User: The target is cytidine deaminase from Eubacteriales: MTPEELIAAARKAQNNSYSPYSQFKVGAALLTDGGNIYTGVNVENASFGLTVCAERVAIFNAISNGEKDFSAIAITGDHKGYTYPCGACLQVLAEFSPQIKILLTDENDNYQEYYLKDLLPQLFSLENQEVNI

The starting nanobody, numbered sequentially along its chain, is: EVQLVESGGGLVQAGGSLRLSCAASGRLSNVIAMGWFRQAPGKERTFVARIRLSDGSTYYADSVKGRFTISRDNAKNTVYLQMNSLKPEDTAIYYCAAEDETPYSIRYEYWGQGTQVTVSS

The two are predicted to dock like this:
């Protein structure tokens, strides 16, 4: 699976966004270690705190289908410039794959590649805190 | 709905060649690509090669680039893996897989039973 194919999947999914409040459509495509792709779109709510970002929708889709290990995620938007994930989405990604590669795209599907650990260098994690439950 | 049957596995000496075949049948309308995976003893299944059915574009794992070639026979719904310059580390069960597209995911949904490839030194 090439970066361009992953970005294309995110871009295609983006058309199904529910974004009546921001008018900003976001797509995400999550690549598993097994080569499967799961997509997500932002799903807004009038109560803004109930809005779910495209990245989290893609993660929930994959987890609900029994996936556990992810190698990359591509994020697209329908506005000019690069679409960046928020810290909450980075933290949710880190729960499952802290070494995940993130492809940030612009309106022309040019992309920049980052590792999650470079964007969120201090993660909250039960493993890191040695919590006995 | 989709059935995949591999053939062509066997025993070969290092430096030798084998050609694997994967015949696909059933409901292929949402199948967008086919590929090969392999599983060495005691290891996880890993990607080998992929061919997209719409335009024939190919993608290879780094460990097999230049030695393996994936191809298809448009008339027979059959995908091939030509394996040249075989090494002992290529020893594995080789699985054919078909990639299915839905609105929400693109997954290797259909798998063959596998064919053993053994490369002796």
């Amino acid at each position: 699976m090439t970066p361009e194919e992953l970005i294309a999947a995110a871009r295609k999914a983006q058309n199904n966004s529910y974004s009546p409040y921001s008018q900003f459509k976001v797509g995400a495509a999550l690549l598993t270690d097994g080569g499967n792709i799961y997509t997500g779109v932002n799903v807004e709510n009038a109560s803004f705190g109930l809005t779910v970002c495209a990245e989290r929708v893609a993660i929930f889709n994959a987890i609900s289908n029994g996936e556990k290990d992810f190698s990359a995620i591509a994020i697209t938007g329908d506005h000019k410039g690069y679409t960046y994930p928020c810290g909450a989405c980075l933290q949710v990604l880190a729960e499952f794959s802290p070494q995940i590669k993130i492809l940030l795209t612009d309106e022309n599907d040019n992309y920049q590649e980052y590792y999650l650990k470079d964007l969120l260098p201090q993660l909250f994690s039960l493993e890191n805190q040695e919590v006995n439950i | 709905e989709v059935q995949l049957v591999e053939s062509g596995g066997g025993l070969v000496q290092a430096g030798g060649s084998l050609r694997l075949s994967c015949a696909a049948s059933g409901r292929l309308s949402n199948v967008i690509a086919m590929g090969w995976f392999r599983q060495a003893p005691g290891k996880e299944r890993t990607f080998v090669a992929r061919i997209r059915l719409s335009d024939g574009s190919t993608y290879y794992a780094d460990s097999v680039k230049g030695r393996f070639t994936i191809s298809r026979d448009n008339a027979k719904n059959t995908v091939y893996l030509q394996m040249n310059s075989l090494k002992p580390e290529d020893t594995a069960i080789y699985y054919c897989a078909a990639e299915d597209e839905t609105p929400y995911s693109i997954r290797y949904e259909y798998w063959g039973q596998g064919t053993q490839v053994t490369v002796s030194s």

Advisor: Every structure and mutation effect here is inferred from computational prediction rather than measured.

User: What does R to Y at position 52, in the nanobody's CDR2, do?

Advisor: The predicted effect is strongly negative, so the starting design remains the incumbent, the best so far. R52 forms a salt bridge with E5 on a target helix, and with tyrosine there is no reliable model of the complex. This design may depend on that charge pair to hold its position.

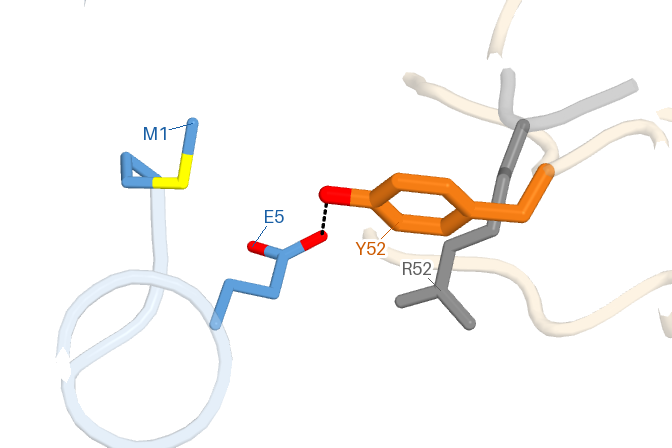
R to Y at position 52 near target M1 and E5, with the old side chain gray, the new one orange and target residues blue. Only one of the repeated predictions is pictured each time, with dashes for its possible hydrogen bonds; the text follows the consensus of the predictions, so the two can differ.

User: What about two CDR3 mutations together, R to K at position 107 and Y to W at position 108?

Advisor: Their predicted effect is neutral, and neither is kept. K107 still lies against target N36 and Y38, though it lacks arginine's hydrogen bonds to Y38 and N65. W108, like the tyrosine, rests on target G35 and makes a backbone hydrogen bond to N36. Both mutations are conservative, and the preserved packing may explain why little changes.

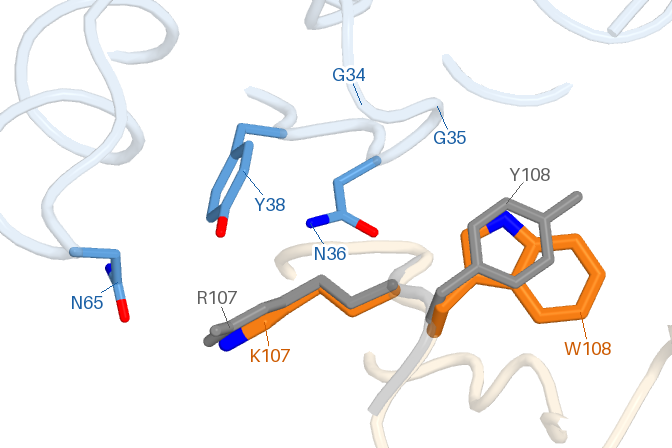
R to K at position 107 and Y to W at position 108, with target G34, G35, N36, Y38 and N65.

User: How does I to G at position 106, in CDR3, fare?

Advisor: It has a large negative predicted effect and is dropped. I106 pairs its backbone with that of I37 in a target strand and also packs against it. The glycine candidate cannot be placed with confidence. Glycine could still make the backbone bond, so lost packing or added flexibility is the likelier cause.

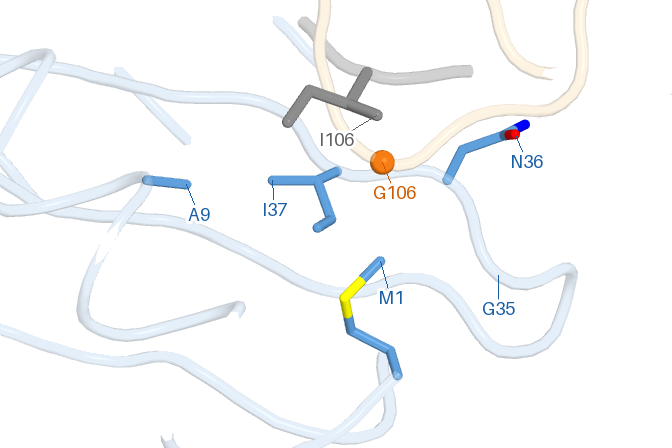
I to G at position 106, overlaid on the incumbent's pose, near target A9, N36 and I37.

User: Suppose we combine Y to M at position 59, in CDR2, with E to Q at position 101, in CDR3?

Advisor: The predicted effect is negative, so the incumbent stays. Y59 normally touches target T2, and E101 forms a salt bridge with target K12. The candidate gives up an aromatic ring and a negative charge, and its placement becomes uncertain. Either loss could be responsible.

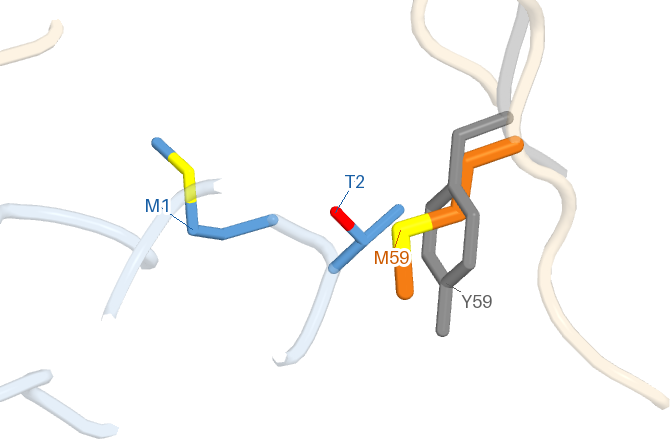
Y to M at position 59, beside target M1 and T2.

User: And R to Y at position 50, in CDR2?

Advisor: The prediction is sharply negative, and R50 is retained. Like R52, it makes a salt bridge with target E5, while the tyrosine version yields no dependable arrangement. A neutral ring probably cannot replace a long, positively charged side chain beside this glutamate.

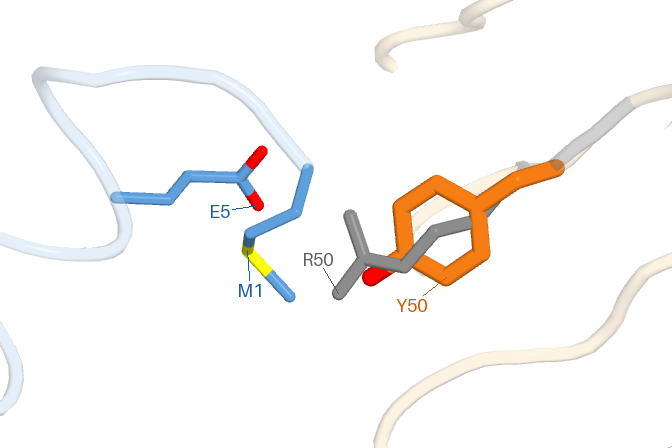
R to Y at position 50, overlaid on the incumbent's pose, with target M1 and E5.

User: What happens with S to R at position 105, in CDR3?

Advisor: This candidate is set aside, with a strongly negative predicted effect. The small serine sits against Y38 on the target strand, and with arginine the model finds no convincing fit. There may be too little room for a long, charged side chain.

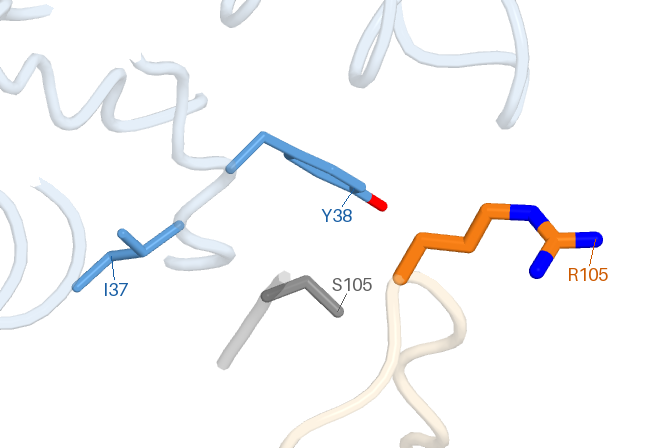
S to R at position 105, overlaid on the incumbent's pose, next to target I37 and Y38.

User: How about I to P at position 106?

Advisor: The predicted effect is heavily negative, so isoleucine stays. Its packing and backbone pairing with target I37 give way to an unresolved complex. Proline has no backbone NH and suits strand pairing poorly. Together with the glycine result, this suggests a need for a hydrophobic residue that favors an extended backbone.

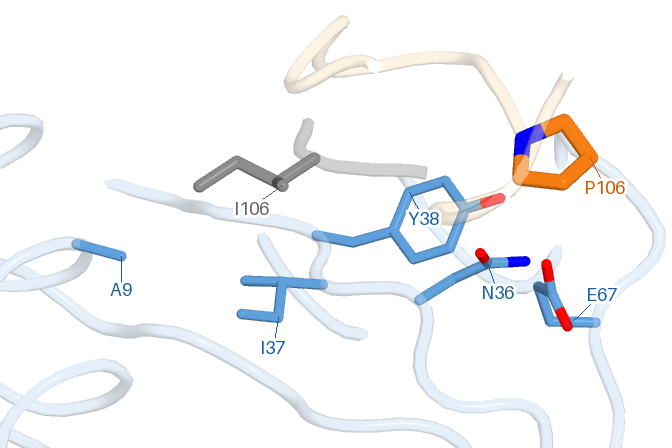
I to P at position 106, overlaid on the incumbent's pose, near target A9, N36, I37 and Y38.

User: What comes of S to E at position 54, in CDR2, with E to Y at position 99, in CDR3?

Advisor: The predicted effect is positive, and the candidate becomes the incumbent with both mutations. Position 54 has no consistent target contact before or after. E99 only grazes target M1 and G35, whereas Y99 packs against M1 and hydrogen bonds to the backbone of G35. A ring suits methionine's nonpolar side chain, and the hydroxyl offers a polar tip. That makes Y99 a plausible contributor, though this pair does not separate the two mutations.

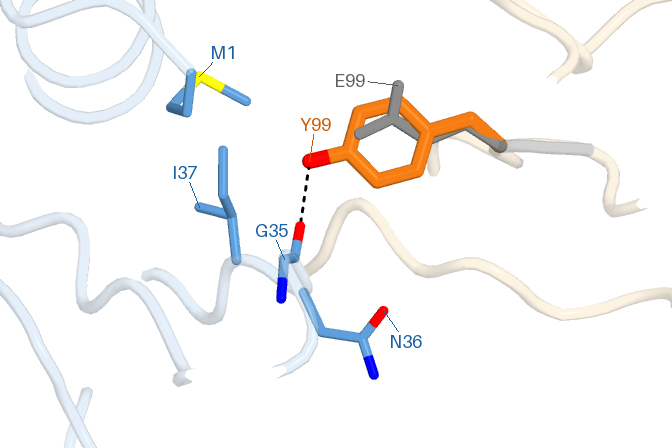
E to Y at position 99, with target M1, G35, N36 and I37.

User: What does Y to G at position 104, in CDR3, do to that design?

Advisor: Its predicted effect is positive, and G104 is carried forward. Both residues pair backbone to backbone with target T39 and make further backbone hydrogen bonds to T39 and N61. The unchanged contacts do not explain the gain. Perhaps glycine lets the loop adopt that geometry with less strain.

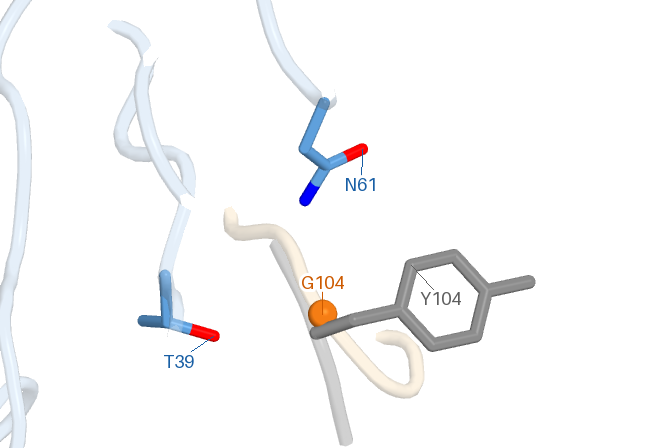
Y to G at position 104, beside target T39 and N61.

User: And Y to N at position 99?

Advisor: A large negative effect is predicted, so Y99 remains. Tyrosine reaches both target M1 and the backbone of G35, while the asparagine candidate has no trustworthy placement. Asparagine can form hydrogen bonds, but it is probably too short and polar to do both jobs.

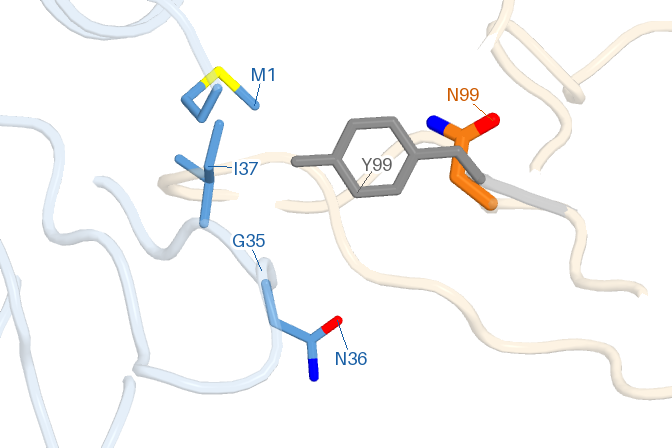
Y to N at position 99, overlaid on the incumbent's pose, with target M1, G35, N36 and I37.

User: What if R to Y at position 52 is applied to the current incumbent?

Advisor: Here the predicted effect is positive, and Y52 joins the incumbent. The salt bridge with target E5 is replaced by a hydrogen bond and packing against the same residue. Nearby, the nanobody's Y59 gains contact with E5, while R50 and Y59 stop touching target M1.

The same mutation is strongly negative in the starting design, so arginine is not required in itself. Possibly the changes at positions 54, 99 and 104 steady the complex enough for tyrosine to settle against E5, with R50 still supplying the charge.

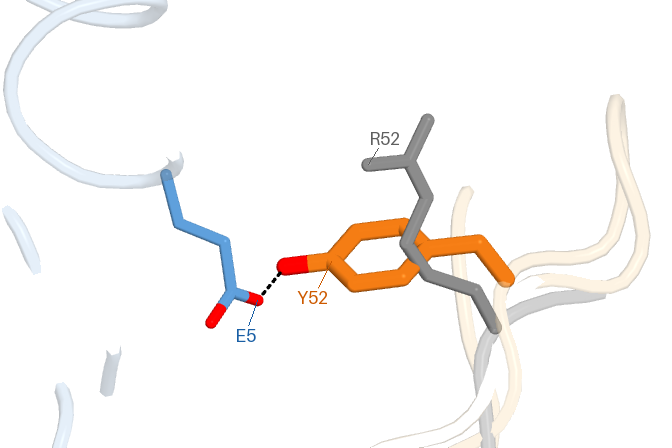
R to Y at position 52, next to target E5.

User: How does Y to H at position 99 compare?

Advisor: It comes out strongly negative in the prediction and is discarded. Tyrosine's contacts with target M1 and G35 have no clear counterpart, because the new complex is too uncertain to read. Histidine is aromatic but, like asparagine, shorter and more polar, which suggests that tyrosine's reach and packing surface matter.

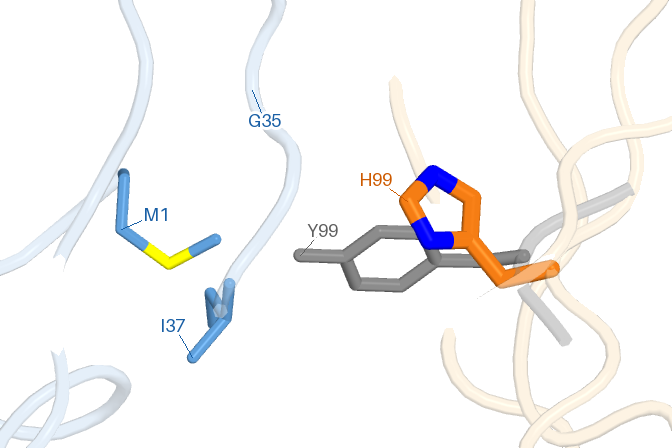
Y to H at position 99, overlaid on the incumbent's pose, with target M1, G35 and I37.

User: What about R to N at position 107?

Advisor: The predicted effect is negative by a wide margin, and the incumbent holds. In this design R107 lies along target N36 and Y38 and hydrogen bonds to Y38. Asparagine leaves the nanobody without a well-defined position. Since lysine is tolerated in the earlier pair, the missing feature may be length, positive charge or both.

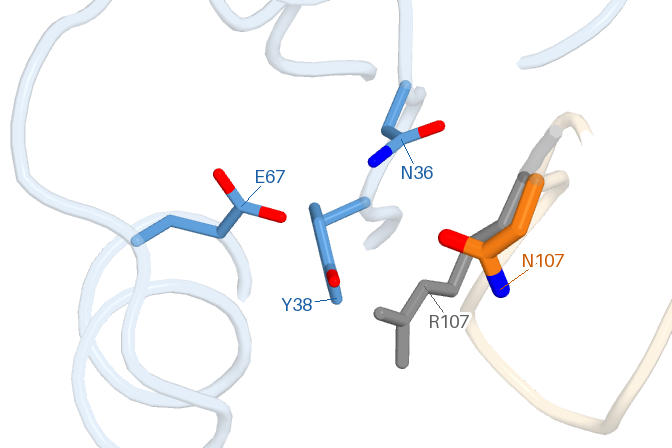
R to N at position 107, near target N36, Y38 and E67.

User: What follows from E to A at position 101?

Advisor: The mutation has a strongly negative predicted effect and is not kept. Alanine cannot make glutamate's salt bridge with K12 on the target helix, and no credible complex emerges. The charge pair therefore seems important. That also fits the earlier candidate with glutamine here, although position 59 changes in that one too.

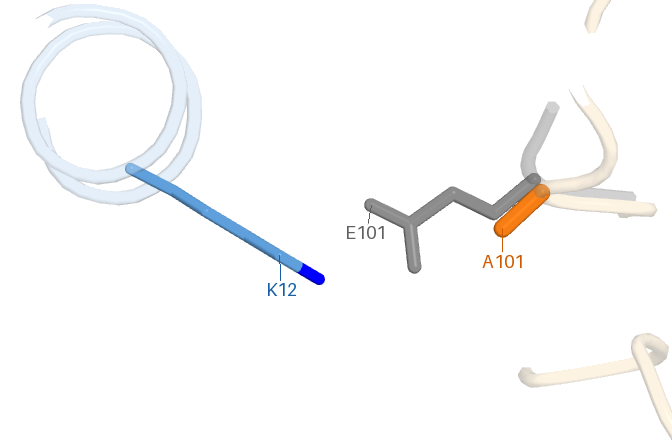
E to A at position 101, overlaid on the incumbent's pose, with target K12.

User: And R to K at position 107 on its own?

Advisor: The predicted effect is essentially neutral, so the incumbent keeps arginine. Lysine preserves the packing against target N36 and Y38 but loses the hydrogen bond to Y38. That bond appears dispensable as long as the side chain is long and positively charged.

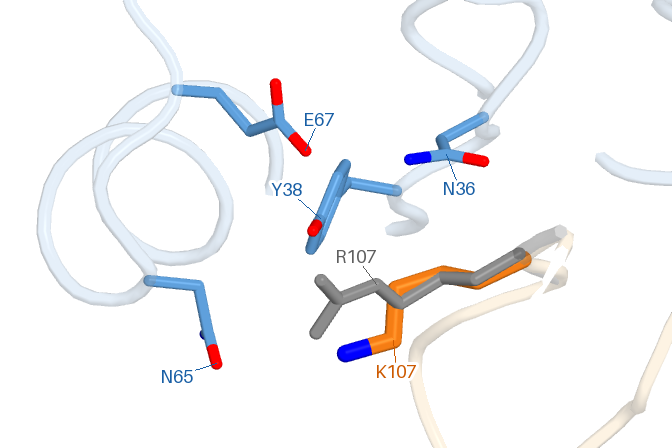
R to K at position 107, with target N36, Y38, N65 and E67.

User: Which design is best overall?

Advisor: It is the incumbent, with this sequence: EVQLVESGGGLVQAGGSLRLSCAASGRLSNVIAMGWFRQAPGKERTFVARIYLEDGSTYYADSVKGRFTISRDNAKNTVYLQMNSLKPEDTAIYYCAAYDETPGSIRYEYWGQGTQVTVSS

It carries R to Y at position 52, S to E at position 54, E to Y at position 99 and Y to G at position 104. Relative to the start, their combined predicted effect is strongly positive, and the interface is modelled with confidence.

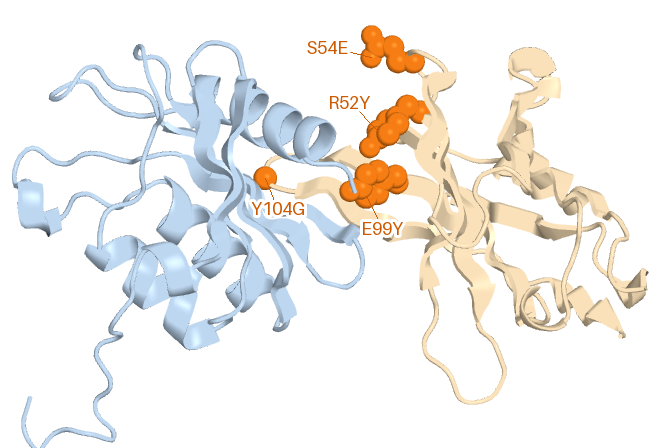
The whole final complex, with the target pale blue, the nanobody pale orange and side chains that differ from the start as orange spheres.

User: What does this target want from a binder?

Advisor: The predictions favor a CDR3 that runs along the target strand from G35 to T39, held by backbone hydrogen bonds from nanobody positions 104, 106 and 108. They favor glycine at 104, a small residue such as serine at 105, isoleucine at 106, and a long, positive arginine or lysine at 107. Position 108 appears to accept tyrosine or tryptophan. Tyrosine at 99 links target G35 with M1.

On the target helix, they favor complementary charges, with nanobody R50 facing E5 and E101 facing K12. The nanobody's Y52 and Y59 add packing around E5, though Y52 helps only in the design that already has the other retained mutations. E54 has no demonstrated role of its own.

The changes to avoid are glycine or proline at 106, arginine at 105, asparagine at 107, shorter polar residues at 99, and loss of charge at 50 or 101, all of which are predicted to weaken binding.